Q: The target is putative nitrilotriacetate monooxygenase component B, from Alphaproteobacteria: MNKHPDFDREGECDFSKNLRQALRGTVVNVALLTTRDHSGGFHGLAVTTAVPFSTHRPAIIVAVNNHASAFPAIRDSGYFCLNQITTNDIDLLDRFCRSDKRASRFTSDRWVEGMHGLPYLAGATTCFFCDVQQAYAHEDQTVFIGKIDGVRLGHRCPETPEDPLIWLNGGAAKLARREIA

The starting design is a 93-residue minibinder: GETIEERKRRLNRLLERIDPRNGSSYVSVLEKLRSELKAVSSSDSEQKELLKSFAVRVIFLAKPYFANRNGDDDDDDEDDDKFLDLLMEILSN

Modelled complex:
């Protein structure tokens, strides 16, 4: 008979459940923010800071680190695409999070040119094509407010819905379980 | 007038009073920040940047509220429009 009162009290099982539940409260969706410079070069970065507004004035608010290699291209072109990605895109996310992989970010056939000449990810769940209306520098980041000029819905499979890509403490994560209120 | 540190403490208390389930509470804070920004001398860049930085903080405090909303509620649409208008006005100054 297993008599492990410390297990029930410390609850390595309960601790794991409580930890996962707490981390869900800090989890944010990850997107790839992509753009095109004046020379036709493609640039991008991973972001967790995008906030959509979809009512009468559809817009995306997003913060971009000023040191990101894509920052000058967004600032100077005034356009960006927000690509909402899934757990199927973890390999691509890794390329966008590592500067030593910058040259490989747009080499796959998953990238297509869309509105404003912007690269969009063909497999993204949603792509928002945005025209920057305002930019505000704050510390080491710039907040861009982009008007949504176009939306593309990606692939949908009713039988196998794609999981959102979730970012925790500098790493990619996946929802471990369906949440039941 | 009010020092930077005094204003920071007061603005932090203002943010603590936000009701996260009520869109108009975020709008009310932005209205306050706009009013204070208009009252600050145009040459006092430190006070202006402080007020703008708090507007940016309101964006990220409001993110869960706006991200979880259904776009079919007319009252939600009005708060969204006001929020965006106020934010653009504050950040452009």
């Amino acid at each position: 008979m297993n008599k492990h009162p410390d297990f029930d009290r410390e609850g390595e099982c309960d601790f794991s459940k409580n930890l996962r539940q707490a981390l869900r409260g800090t989890v944010v969706n990850v997107a790839l923010l992509t753009t095109r410079d004046h020379s036709g070069g493609f640039h991008g970065l991973a972001v967790t800071t995008a906030v959509p507004f979809s009512t009468h004035r559809p817009a995306i608010i997003v913060a971009v680190n000023n040191h990101a290699s894509a920052f000058p291209a967004i600032r100077d072109s005034g356009y960006f695409c927000l690509n909402q990605i899934t757990t199927n895109d973890i390999d691509l996310l890794d390329r966008f999070c590592r500067s030593d992989k910058r040259a490989s970010r747009f080499t796959s056939d998953r990238w297509v040119e869309g509105m404003h000449g912007l690269p969009y990810l063909a497999g993204a769940t949603t792509c928002f094509f945005c025209d920057v209306q305002q930019a505000y520098a704050h510390e080491d980041q710039t907040v861009f407010i982009g008007k949504i000029d176009g939306v593309r819905l990606g692939h949908r499979c009713p039988e196998t819905p794609e999981d959102p890509l979730i970012w925790l403490n500098g790493g990619a994560a996946k929802l471990a379980r369906r949440e039941i209120a | 007038g009010e020092t930077i540190e005094e204003r920071k403490r007061r603005l932090n208390r203002l943010l603590e009073r936000i009701d996260p389930r009520n869109g108009s509470s975020y709008v009310s804070v932005l209205e306050k920040l706009r009013s204070e920004l208009k009252a600050v001398s145009s040459s006092d860049s430190e006070q202006k940047e402080l007020l703008k930085s708090f507007a940016v903080r309101v964006i990220f405090l409001a993110k869960p509220y706006f991200a979880n909303r259904n776009g079919d509620d007319d009252d939600d649409d009005e708060d969204d429009d006001k929020f965006l208008d106020l934010l653009m006005e504050i950040l452009s100054n």

Where do they meet?

A: The binder's third and fourth helices cover target strands bearing Phe53, Ile61, Tyr136 and Ile145, beside the target's polar Thr55, His56 and Arg57 loop. All structures and outcomes here are computed, not measured.

Q: Is the first round, Lys63Met/Phe66Ala/Asp81Met, an upgrade or a downgrade for binding?

A: A large predicted downgrade. The swaps remove Lys63's hydrogen bond to the target's Thr48 backbone, Phe66's ring against target Phe53, and Asp81's hydrogen bond to target His56. The variant cannot be placed reliably, and no single swap can be blamed.

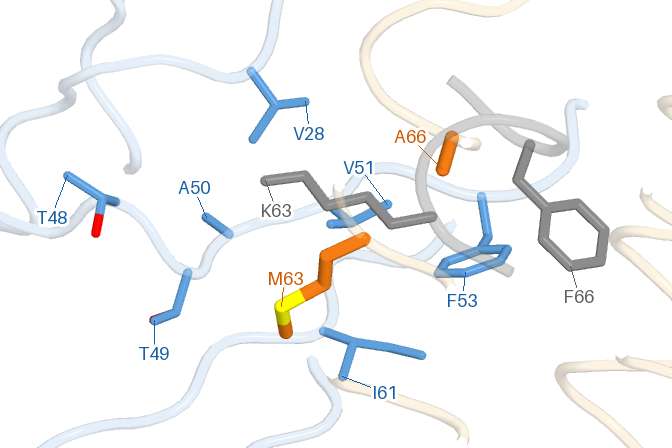
Lys63Met and Phe66Ala near target Thr48, Val51 and Phe53, with old side chains gray, new ones orange and target residues blue. Dashes in these pictures mark polar contacts in a single prediction; the discussion ignores those that don't recur across predictions.

Q: Where does Met88Lys/Leu91Phe land relative to the start?

A: Below it in the predictions, with its placement uncertain. Originally, Met88 lies against target Gln134 and Ile145, and Leu91 against target Tyr136. A charge may be unwelcome on that largely nonpolar patch.

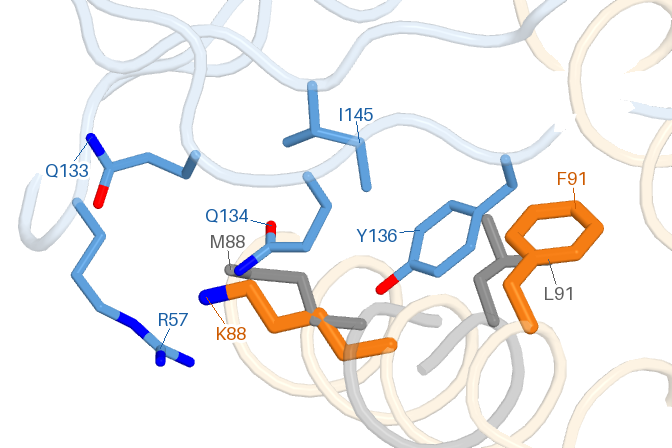
Met88Lys and Leu91Phe near target Gln134, Tyr136 and Ile145.

Q: Is Asp77Glu/Leu91Phe a gain, a loss or neutral?

A: A predicted gain, and it becomes the working design. In helix 4, the longer Glu77 keeps the contact with target His56 and adds a hydrogen bond to target Thr55. Phe91 reaches target Ile145 as well as Tyr136. Either swap could be responsible.

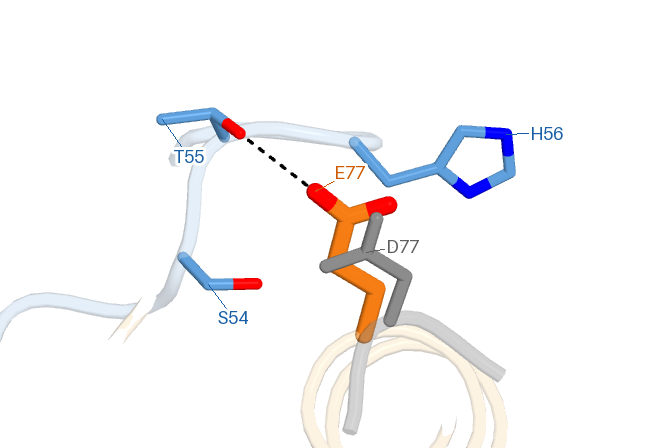
Asp77Glu near target Thr55 and His56.

Q: Which should bind more tightly, Lys63Phe/Met88Tyr or the working design?

A: The working design is predicted to. Phe63 trades lysine's hydrogen bond for packing against target Thr49, Val51, Ile61 and Ala63, while Tyr88 touches target Arg57 instead of Gln133. The binder shifts and Glu77 loses its hydrogen bond, suggesting that the added bulk fits awkwardly.

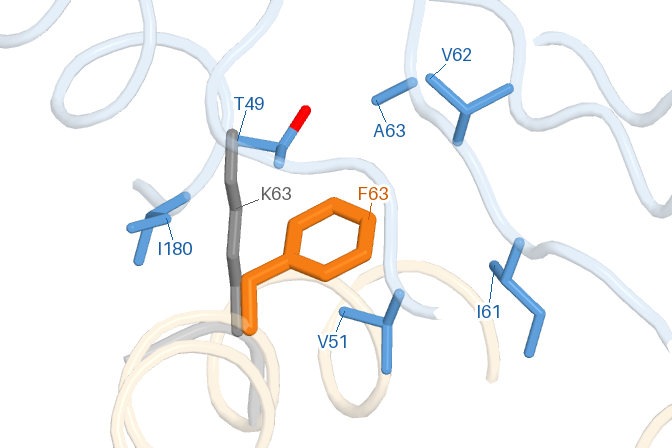
Lys63Phe near target Val51 and Ile61, with the old binder overlaid on the new pose.

Q: Would Lys63Ile/Asn68Ile/Glu77Asp upgrade or downgrade binding?

A: It is a steep computed downgrade. Ile63 meets target Thr49 and Val51 without lysine's hydrogen bond, and the shorter Asp77 only grazes target Thr55. Asp80 also loses a hydrogen bond to the target's Ser54 backbone. Position 68 has no stable contact either way, so the lost polar links are plausible causes.

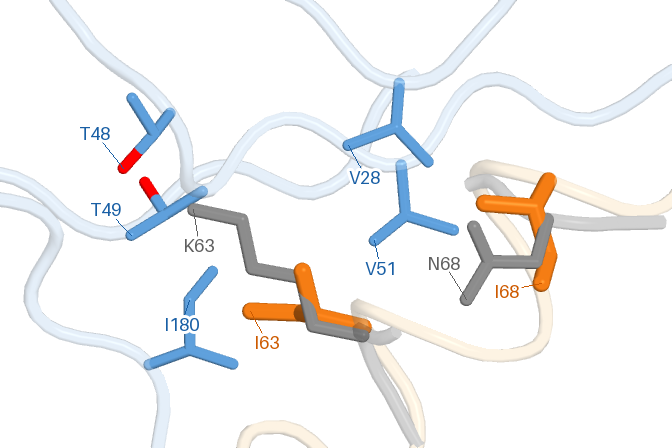
Lys63Ile and Asn68Ile with target Val28, Thr49 and Val51, the old binder overlaid on the new pose.

Q: Where does Val56Ala land?

A: Above the working design in predicted binding, so it is kept. This helix 3 position lets go of target Val143 but stays against target Tyr136, which gains a backbone hydrogen bond with binder Ser53. The smaller side chain probably lets the helix settle better, although Glu77's hydrogen bond disappears.

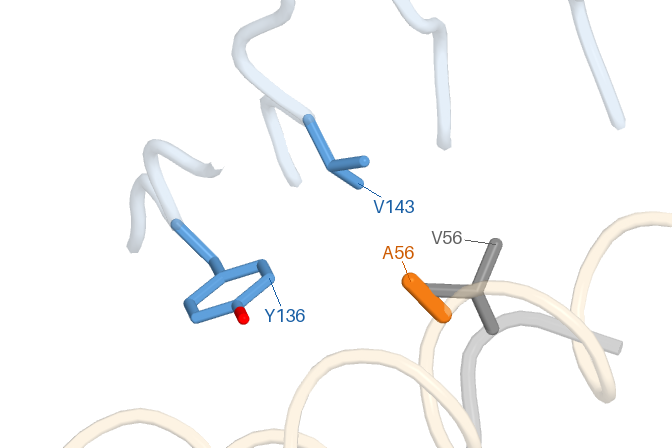
Val56Ala near target Tyr136 and Val143.

Q: How would you label Phe66Met/Arg69Lys/Asp85Glu: gain, loss or neutral?

A: A modelled loss. Met66 still touches target Val51 and Phe53, and loop position 69 has no lasting contact before or after. Glu85 keeps its charge but loses the salt bridge to target Arg57, so side-chain length may matter there.

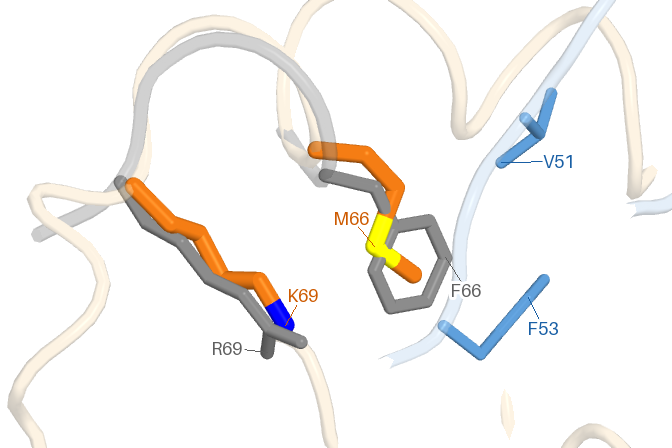
Phe66Met and Arg69Lys with target Val51 and Phe53, the old binder overlaid on the new pose.

Q: Compare Lys63Met/Asp81Tyr/Leu84Val with the working design. Which is tighter?

A: The variant is predicted to be, and all three swaps carry forward. Met63 gives up lysine's hydrogen bond and lies against target Thr49, Val51 and Ile61. Tyr81 rests on target Thr55 and His56 without aspartate's hydrogen bonds. Val84 keeps only target Phe53, where leucine also reaches target Thr55, Ala59 and Ile61. Meanwhile, binder Ala56 and Arg57 pick up target His138. This round cannot separate the contributions.

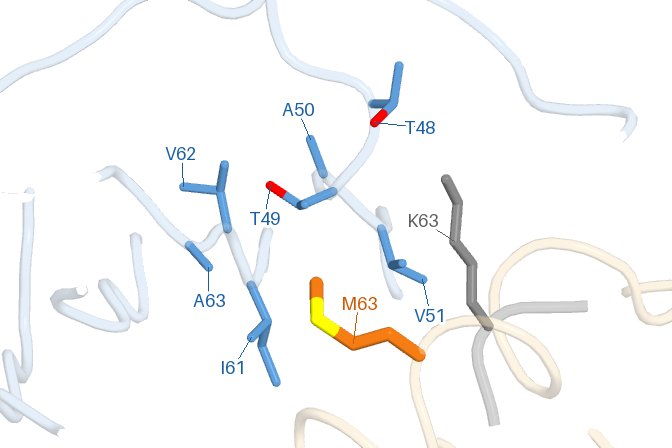
Lys63Met near target Thr49, Val51 and Ile61.

Q: Is Ala62Met/Pro64Ala/Phe66Ala a step up or down?

A: A long predicted step down. Neither Ala62 nor Pro64 holds the target steadily, whereas Phe66 rests against target Phe53. Losing that ring may hurt, as may altering helix 3, but there is no dependable bound structure to consult.

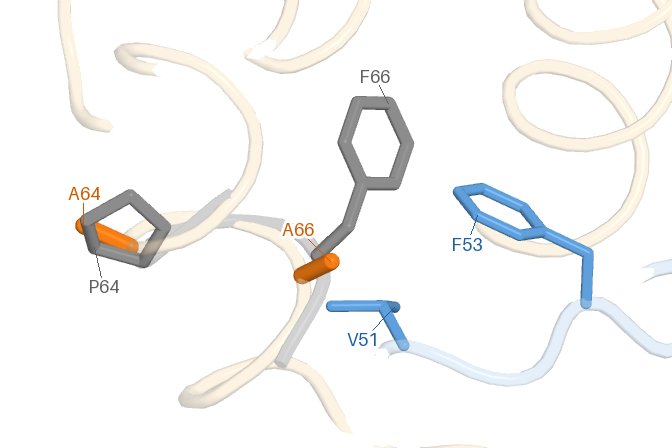
Phe66Ala and Pro64Ala near target Val51 and Phe53, with the variant overlaid on the earlier pose.

Q: Where does Ser53Thr/Met63Phe/Met88Ile stand against the working design?

A: Below it, as computed. Thr53 adds a hydrogen bond to target Tyr136, Phe63 exchanges target Thr49 for Ala63, and Ile88 loses target Gln133. These contacts do not clearly explain the decline.

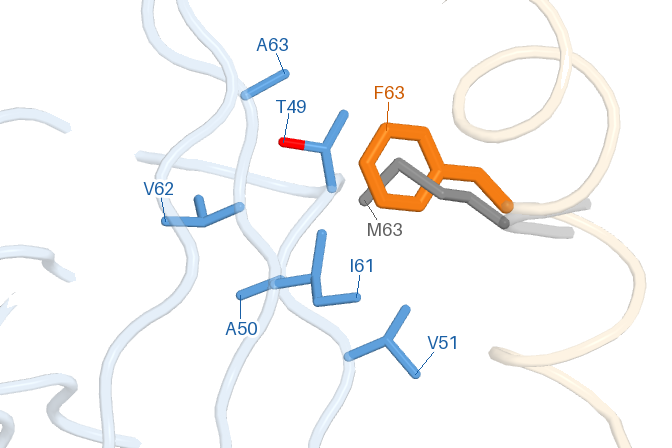
Met63Phe near target Thr49, Val51, Ile61 and Ala63.

Q: Gain, loss or neutral for Asn68His/Tyr81Asp/Met88Leu?

A: A predicted gain, making this the working design. Asp81 restores a hydrogen bond to target His56. Leu88 drops target Gln133 but keeps Gln134 and Ile145, and binder Leu87 joins it against that isoleucine. His68, like asparagine, merely brushes target Val27. The polar bond and the hydrophobic packing could both contribute.

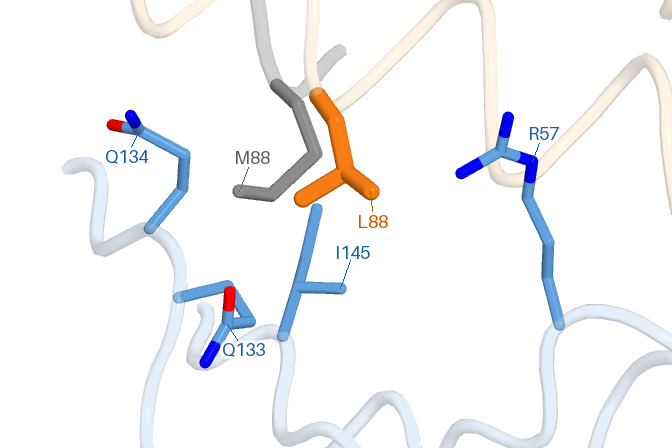
Met88Leu near target Gln133, Gln134 and Ile145.

Q: Which holds the target better, Lys8Arg/Val84Leu or the working design?

A: The working design, by a wide predicted margin. Position 8, in helix 1, makes no stable contact in either form. Val84 now touches target Phe53 and Ala59, but leucine retains only the alanine. Glu77 also stops packing against target Thr55, and Asp85 against target Arg57.

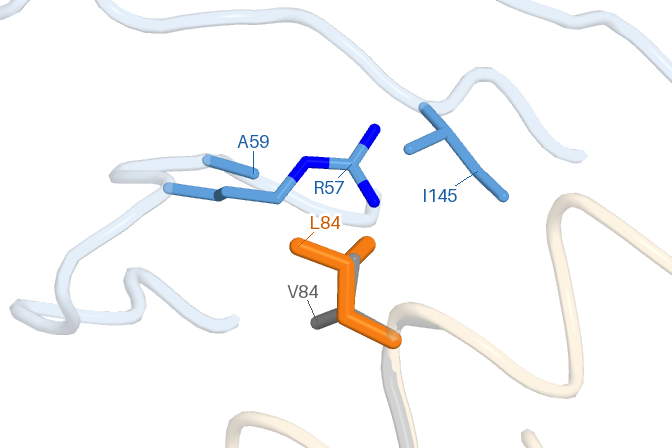
Val84Leu near target Arg57 and Ala59, with the old binder overlaid on the new pose.

Q: Is Asp79Val/Val84Leu an upgrade or a downgrade?

A: A modelled downgrade. Neither residue at 79 engages the target steadily. Leu84 again loses target Phe53, with the same losses at Glu77 and Asp85. A new hydrogen bond from His68 to the target's Val27 backbone may soften the cost.

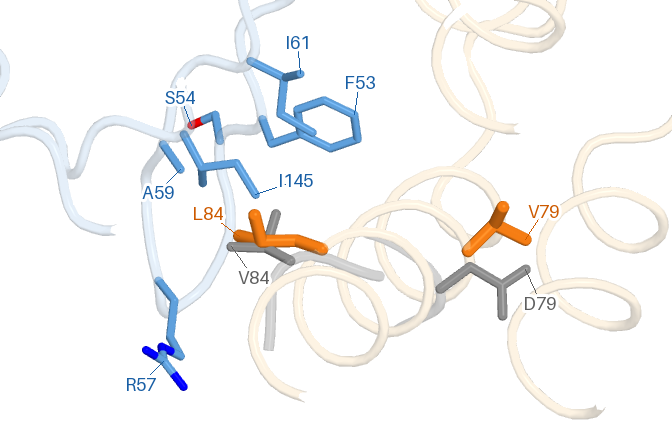
Val84Leu and Asp79Val with target Phe53, Arg57 and Ala59.

Q: Where does Ala62Met/Asp81Leu/Val84Leu land?

A: Far below the working design in the predictions. Met62 finds no steady partner. Leu81 lies along target Ser54, His56 and Arg57, but its side chain cannot hydrogen-bond as aspartate does. Leu84 once more leaves target Phe53.

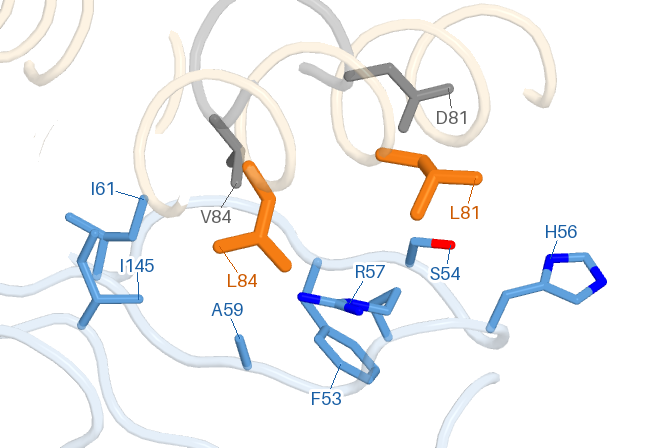
Asp81Leu and Val84Leu near target Phe53, His56 and Ala59.

Q: What label fits Arg57Glu/Phe66Ala/Val84Leu?

A: A large predicted loss. Binder Glu57 adds a hydrogen bond to target His138 but brings its negative charge near target Glu139. Ala66 only skims target Phe53 and Leu84 loses it, depriving that ring of hydrophobic cover.

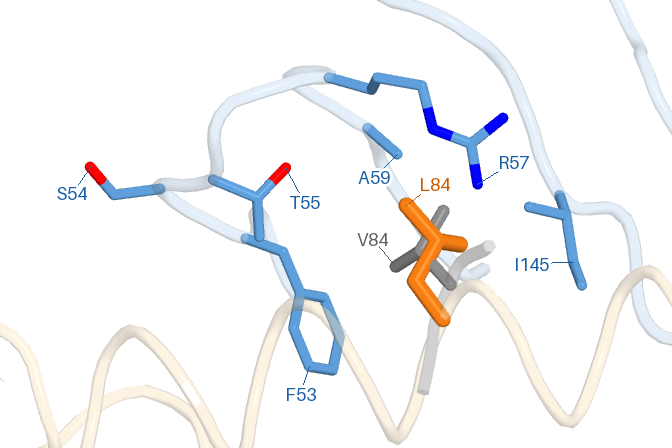
Val84Leu near target Phe53, Arg57 and Ala59.

Q: Between Val84Leu alone and the working design, which binds more tightly?

A: The working design is expected to, by far. Leu84 touches target Arg57 and Ala59 instead of Phe53 and Ala59. The binder shifts, and Glu77 and Asp85 lose their packing against the target loop. This isolates the swap: leucine can sit here, as it does at the start, but its extra length probably keeps helix 4 from seating as well.

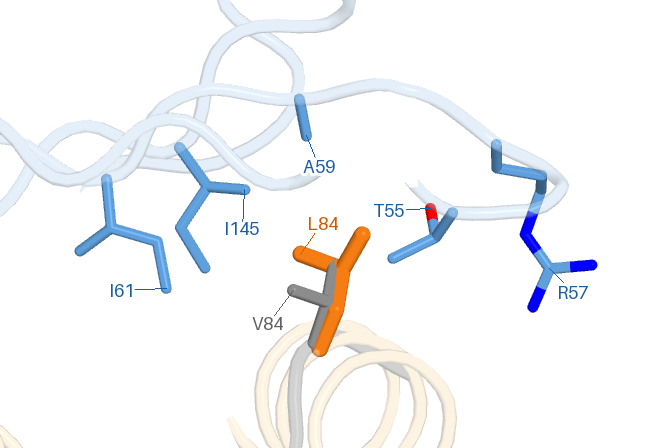
Val84Leu near target Thr55, Arg57 and Ala59, with the old binder overlaid on the new pose.

Q: Which design is best overall?

A: The one carrying Val56Ala/Lys63Met/Asn68His/Asp77Glu/Leu84Val/Met88Leu/Leu91Phe, which has a confidently modelled interface and is predicted to bind far better than the start: GETIEERKRRLNRLLERIDPRNGSSYVSVLEKLRSELKAVSSSDSEQKELLKSFAARVIFLAMPYFAHRNGDDDDDEEDDDKFVDLLLEIFSN

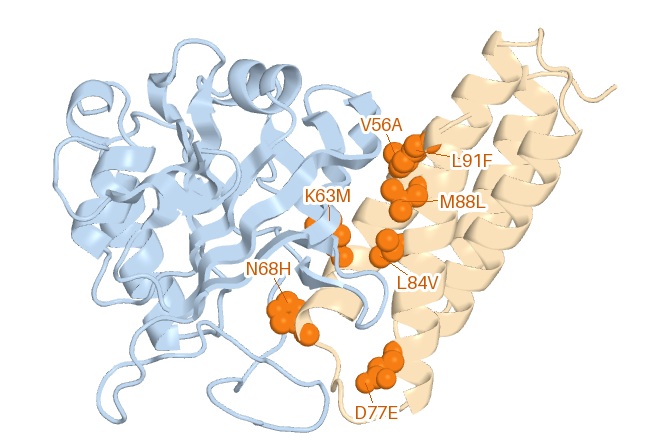
The final complex, with the target pale blue, the binder pale orange and side chains that differ from the start as orange spheres.

Q: What does this target want from a binder?

A: The predictions favor hydrophobic cover for its strands: binder Phe66 and Phe83 on target Phe53, Ile59 and Phe60 on target Val143, and Leu87, Leu88 and Phe91 around target Ile145. Flexible Met63 appears to suit the surface by target Thr49. The clearest evidence is for compact side chains, with alanine preferred over valine at binder position 56 and valine over leucine at 84.

At the edges they favor polar partners: binder Asp81 for target His56, Asp85 for target Arg57, and Glu49 and Ser53 for target Tyr136.

They argue most directly against Leu84 in the binder. Its Ala66, Phe63, Glu85 and Lys88 variants also fare poorly, though those swaps appear only in combination with others.